# Design review: a nanobody against FlgN

The target is the flagellar biosynthesis protein FlgN from Thermodesulfobacteriota.

Target sequence: MVRKELIELKETLEKEKKALMKGAIEEILKWASYKARLANSLKDKNDFTKEEQEMLEEIFRINEKNKMIIQAGLNFVEEAYSFLTNIFCQQETYGKVPQQPPRVISKSA

Starting nanobody, numbered sequentially: QVQLQESGGGLVQPGGSLRLSCAASGFTIRTADVSWVRQAPGEGREWVSAIRAGSGTTYYADSVKGRFTIARDNVKNTLYLLMDSLKSDDTAVYYCARELTFIPGGISIYIWGQGTQVTVSS

Folding the sequences together gives this model.
Amino acid sequence: MVRKELIELKETLEKEKKALMKGAIEEILKWASYKARLANSLKDKNDFTKEEQEMLEEIFRINEKNKMIIQAGLNFVEEAYSFLTNIFCQQETYGKVPQQPPRVISKSA
Amino acid sequence: QVQLQESGGGLVQPGGSLRLSCAASGFTIRTADVSWVRQAPGEGREWVSAIRAGSGTTYYADSVKGRFTIARDNVKNTLYLLMDSLKSDDTAVYYCARELTFIPGGISIYIWGQGTQVTVSS
């Protein structure tokens, strides 16, 4: 059994992909924002089943393909992603200690 | 099928050494952000070490710097944690974790292995 947020995340990424292929700017921003909310709701979960882990890997592969489309020259999408990162990263970086591993920022001294 | 399988845990005396392994299947470890996280009895999960996709840049928690080494073997698709100078405070279940980043710089979802027990007897 797979929780609904994972199903929605997969659907959101497929819609983002279609919007990216068409250059449909408003749709890209819409689905990117929804992706951010869904990913944020899942970020602290550590109880994914084997079936859910398989779906997460599939979802991640779709996300990596979408990232490659963005890197191929959709500068406005990169700016939108930077904006979303600032919203979510500032909350995570400034004074929050997550239960999960910190990213590159917590570096060797 | 995506799997992370830890092994190499055991009972060791203070000052001893262990090498943990995490065999990965269903994804390529060279292109993944992977880490070691531990959980001592009655405590939350504590991040230990990480290695970045591609570049292989390594990161360590202050509590293990100079004693632990993270490494990956891209041929065997396996992540390692070499633990030296072990202390009783290192007693924990050690988990291998894959980090899935959906928004660059911020939002990640983690896939966990089942863990391997490390016990450092005083």

All structures here are computed, so every effect on binding is a prediction rather than a measurement.

## Round 1: I109L

Variant I109L is predicted to be a poorer binder than the starting design, which remains the baseline. In the binder's CDR3, I109 rests against target L42, F48 and L56, whereas the leucine variant has no reliable pose. Since both side chains are hydrophobic and equal in size, this patch may be sensitive to branching.

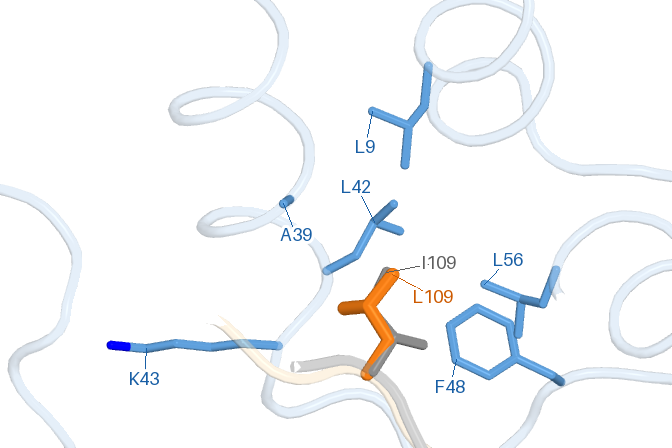
I109L, with the old side chain in gray, the new one in orange, and target residues including L42, F48 and L56 in blue. Only one of the repeated predictions is pictured each time, with dashes for its possible hydrogen bonds; the text follows the consensus of the predictions, so the two can differ.

## Round 2: D33W

Should D33W be adopted, the target is expected to be held more weakly than by the baseline. D33, in CDR1, makes no consistent target contact, and the variant cannot be placed with confidence. The contacts do not explain the loss.

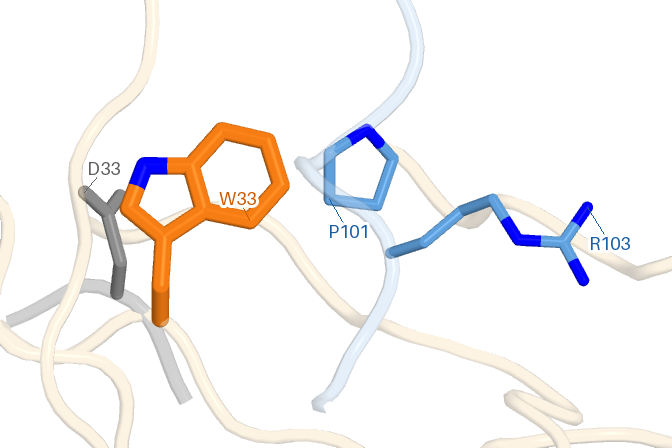
D33W with target P101 and R103.

## Round 3: T101V

The modelled interface for T101V is likely worse than the baseline's. T101, in CDR3, makes a backbone hydrogen bond to target N63; with valine, the pose is uncertain. Valine keeps the backbone groups and approximate shape, so the threonine hydroxyl may matter indirectly, perhaps by supporting the loop's conformation.

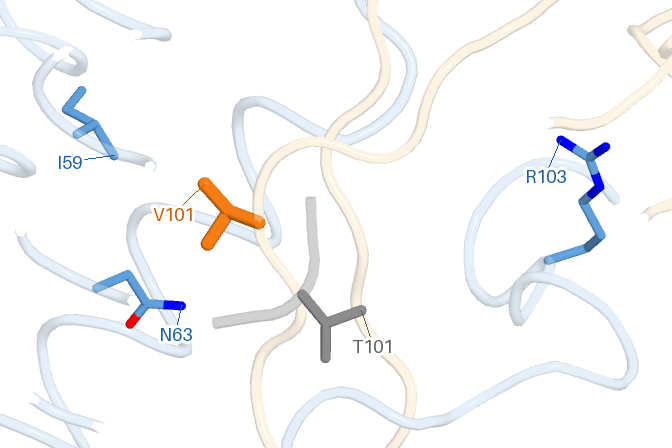
T101V with target I59, N63 and R103.

## Round 4: I111K

Variant I111K behaves in the predictions as a compromised binder. The baseline's I111, late in CDR3, lies against target Q53 and L56, but no dependable pose emerges with lysine. A charged side chain probably suits the surface around that target leucine poorly.

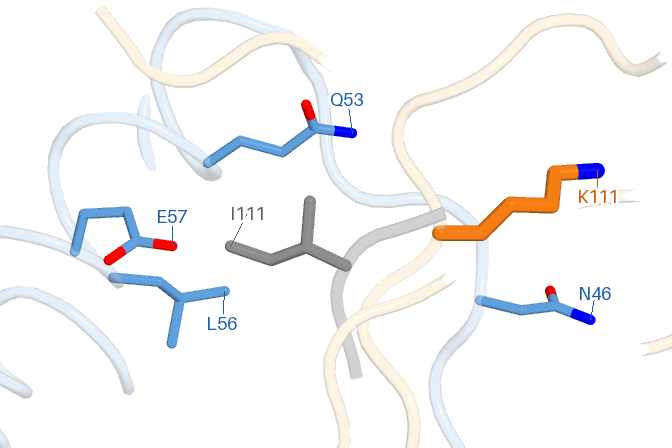
I111K laid onto the baseline pose, with target N46, Q53, L56 and E57.

## Round 5: F102L

With F102L, the target is predicted to be held about as tightly as before, and the baseline stays. In CDR3, F102 contacts target L9, L13, I59, F60 and N63. Leucine keeps the contact and backbone hydrogen bond with N63 but exchanges the others for target A39.

The pose shifts: binder R45 meets target N46, binder I103 meets target Y81, and binder V2 loses its backbone hydrogen bond to target E54. The gains may offset the losses.

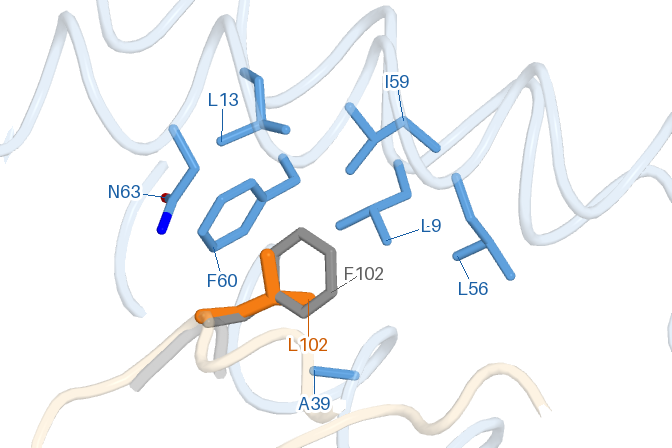
F102L with target residues including L9, A39, F60 and N63.

## Round 6: R98H

The computed interface for R98H likely falls short of the baseline's. R98, at the base of CDR3, forms a salt bridge with target E57, while the histidine variant finds no convincing placement. Histidine is shorter and mostly neutral, so it probably cannot sustain that pairing.

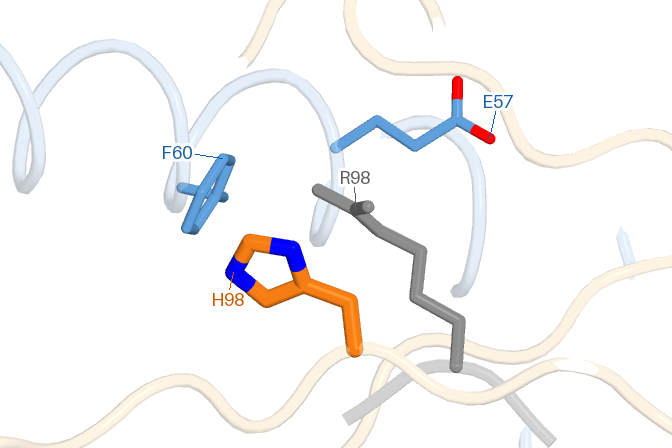
R98H with target E57 and F60.

## Round 7: R98N

Variant R98N is modelled as a weaker binder than the baseline. Asparagine removes the charge that pairs with target E57, and the pose is unresolved. Together with R98H, this suggests that the position needs reach and positive charge, beyond polarity alone.

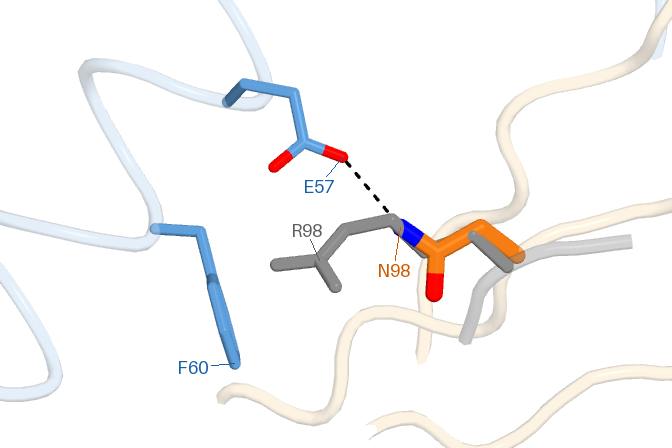
R98N with target E57 and F60.

## Round 8: D33A and P104L

Should D33A and P104L be adopted together, the predicted hold on the target weakens. Neither D33 in CDR1 nor P104 in CDR3 touches the target consistently in the baseline, and the variant lacks a trustworthy pose. Losing proline could loosen the loop, but the effects of the substitutions cannot be separated.

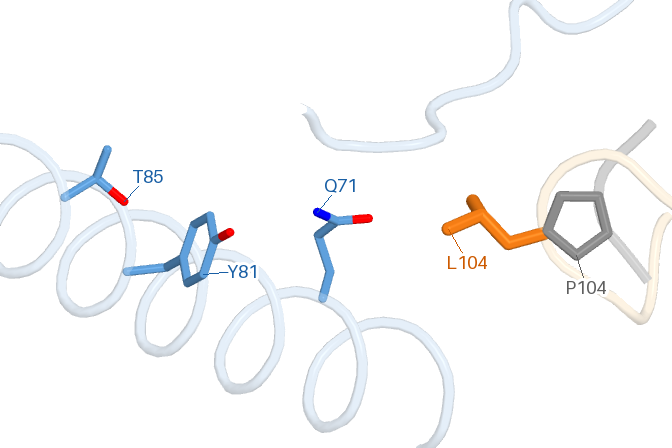
P104L with target Q71, Y81 and T85.

## Round 9: R98N and Y110R

The modelled interface for R98N with Y110R is likely worse than the baseline's. These CDR3 substitutions replace the arginine paired with target E57 and the tyrosine resting on target P101, leaving the placement uncertain. R98N is already unfavorable alone; an arginine at 110 does not rescue it, and its own effect is unknown.

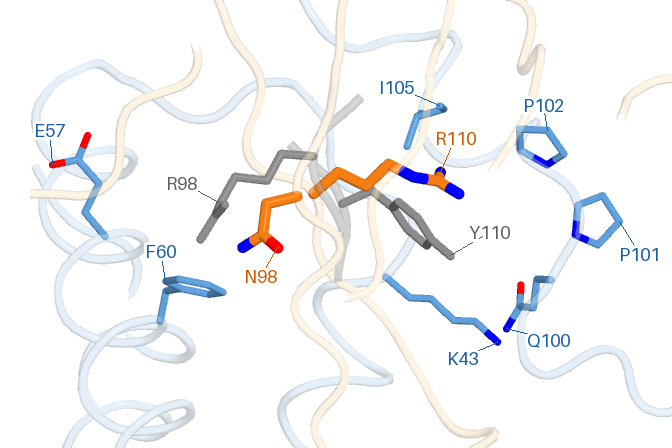
Y110R and R98N with target residues including E57, F60, P101 and P102.

## Round 10: R52S and I111T

The variant carrying R52S and I111T is predicted to bind less well, so the starting design is still the baseline. R52, in CDR2, has no persistent target contact, while binder I111 touches target Q53 and L56. The variant yields no reliable pose. Reduced hydrophobic contact at 111 would also fit I111K, although R52S may contribute.

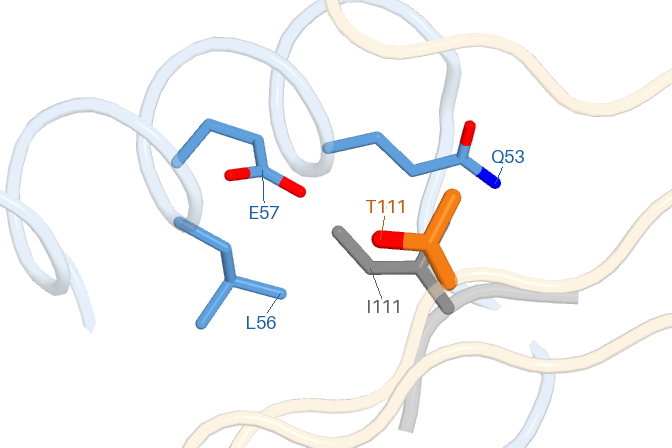
I111T laid onto the baseline pose, with target Q53, L56 and E57.

## Round 11: L100N

Should L100N be adopted, the target is expected to be held more tightly, and this variant becomes the baseline. In CDR3, L100 lies against target L56 and F60. Asparagine gives up L56, keeps F60 and hydrogen-bonds to target N63 and E64. Its amide appears to suit this boundary between hydrophobic and polar surface.

The pose also shifts. Binder F102 gains target A39, binder I109 and I111 reach target F60, and binder I107 leaves target A36.

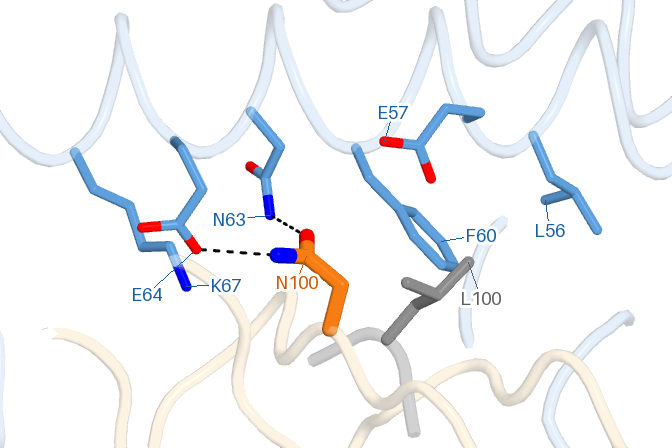
L100N with target residues including L56, F60, N63 and E64.

## Round 12: I103M

The computed interface for I103M is likely far better than the baseline's, and the substitution is carried forward with L100N. In CDR3, I103 touches target A36, whereas M103 makes a backbone hydrogen bond to target K35. As the pose moves, binder P104 settles against target A32 and A36, and binder I107 reaches target K43.

Because the new bond involves the backbone, the benefit may come from removing isoleucine's branch near the main chain and letting the loop reseat.

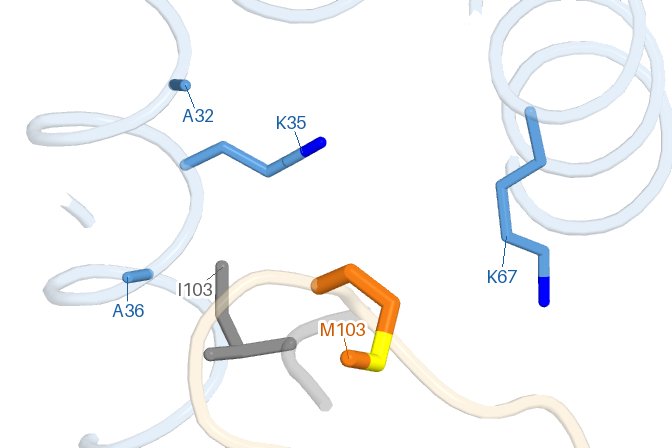
I103M with target A32, K35, A36 and K67.

## Round 13: I109R

Variant I109R is predicted to be a severely compromised binder and is set aside. Binder I109 now sits among target A39, L42, F48, L56 and F60; with arginine, no credible pose is found. Burying a long, charged side chain here is probably costly. Since leucine also fares worse, on the starting design, both shape and hydrophobicity seem to matter.

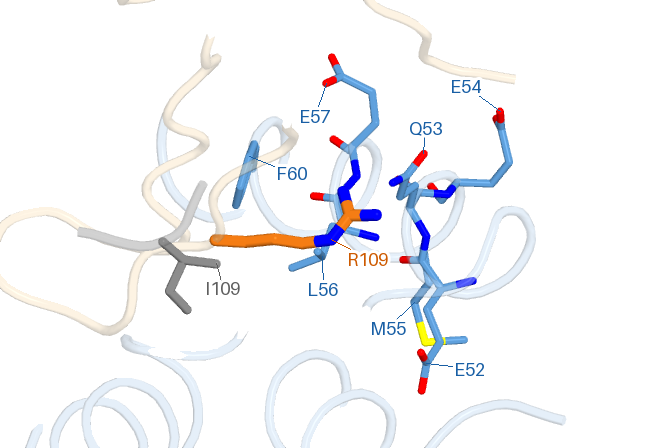
I109R laid onto the baseline pose, with target residues including Q53, L56, E57 and F60.

## Round 14: F102Y

With F102Y, the target is expected to be held far more weakly, so the baseline keeps phenylalanine. Binder F102 is surrounded by target L9, K35, A39, I59, F60 and N63, and the tyrosine variant cannot be placed reliably. The earlier tolerance of leucine suggests that this largely nonpolar site accepts a smaller hydrophobe but lacks room or a partner for an added hydroxyl.

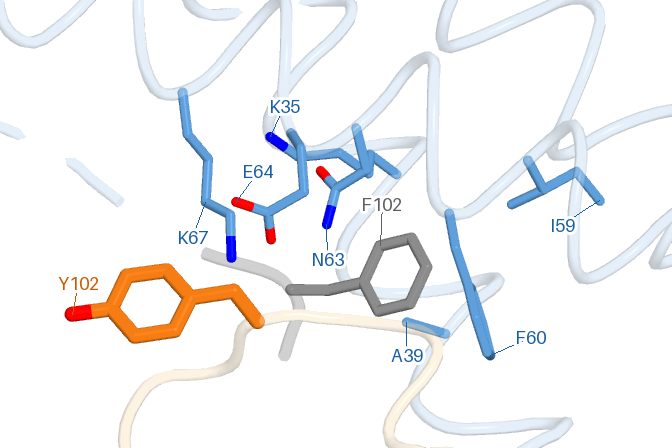
F102Y laid onto the baseline pose, with target residues including K35, I59, F60 and N63.

## Round 15: M103E and S108T

The modelled interface for M103E with S108T is likely better than the baseline's, and both CDR3 substitutions are kept. E103 preserves the backbone hydrogen bond to target K35 and adds contact with target Y81. S108 only grazes target K43, whereas T108 rests on target P102. Binder P104 also gains target Y81, L84 and T85.

The broader contact plausibly explains the gain, but neither substitution can be credited alone.

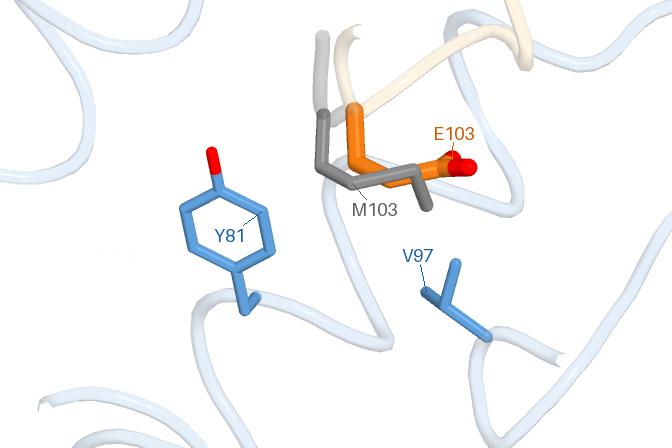
M103E, with the earlier binder laid onto the new pose, beside target Y81 and V97.

## Round 16: N100V

Variant N100V is predicted to be a much weaker binder, and the baseline stands. Valine retains contact with target F60 but loses the hydrogen bonds to target N63 and E64. Binder V2 also loses its backbone bond to target E54, while binder F27 and I109 leave target E57 and F60, respectively.

A new backbone bond from binder G105 to target T85, and contact between binder I107 and target A36, apparently do not compensate. Both leucine and valine trail asparagine here, pointing to the value of its polar amide.

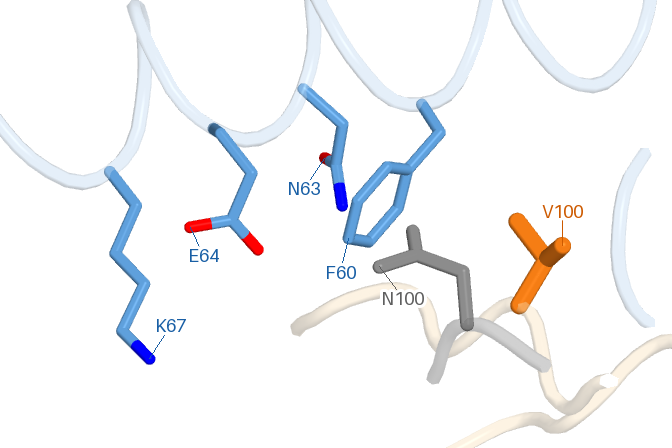
N100V with target F60, N63, E64 and K67.

## The resulting design and what FlgN favors

The best design is the round 15 variant, which carries L100N, I103E and S108T relative to the start. It is predicted to bind far better than the starting nanobody, with a confidently modelled interface.

Final sequence: QVQLQESGGGLVQPGGSLRLSCAASGFTIRTADVSWVRQAPGEGREWVSAIRAGSGTTYYADSVKGRFTIARDNVKNTLYLLMDSLKSDDTAVYYCARENTFEPGGITIYIWGQGTQVTVSS

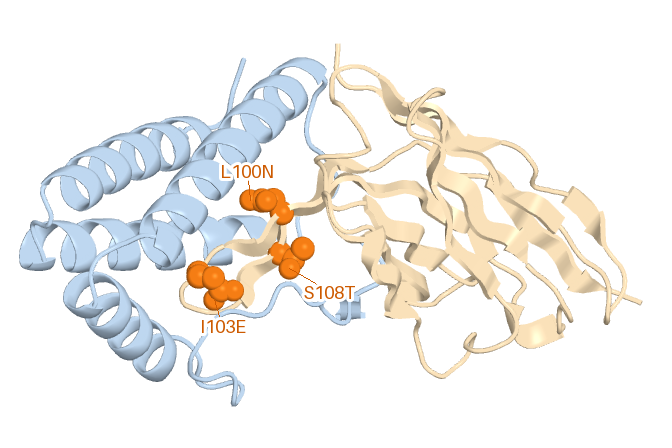
The final complex, with the target in pale blue, the binder in pale orange and the side chains that differ from the start as orange spheres.

The predictions favor an interface carried mainly by CDR3, with nonpolar side chains against the target's helices. They prefer isoleucine at binder positions 109 and 111, facing target L56 and F60. Phenylalanine suits 102, although leucine is comparable in the starting design.

Around this core, they favor binder R98 for its salt bridge to target E57, N100 for its hydrogen bonds to target N63 and E64, and threonine at 101. At 103 they prefer a side chain unbranched near the backbone: methionine or, better still when paired with T108, glutamate. These accompany a loop position that brings binder P104 onto the target.

The predictions argue against positive charge at 109 or 111, leucine at 109, tyrosine at 102, leucine or valine at 100, valine at 101, short neutral residues at 98 and tryptophan at 33.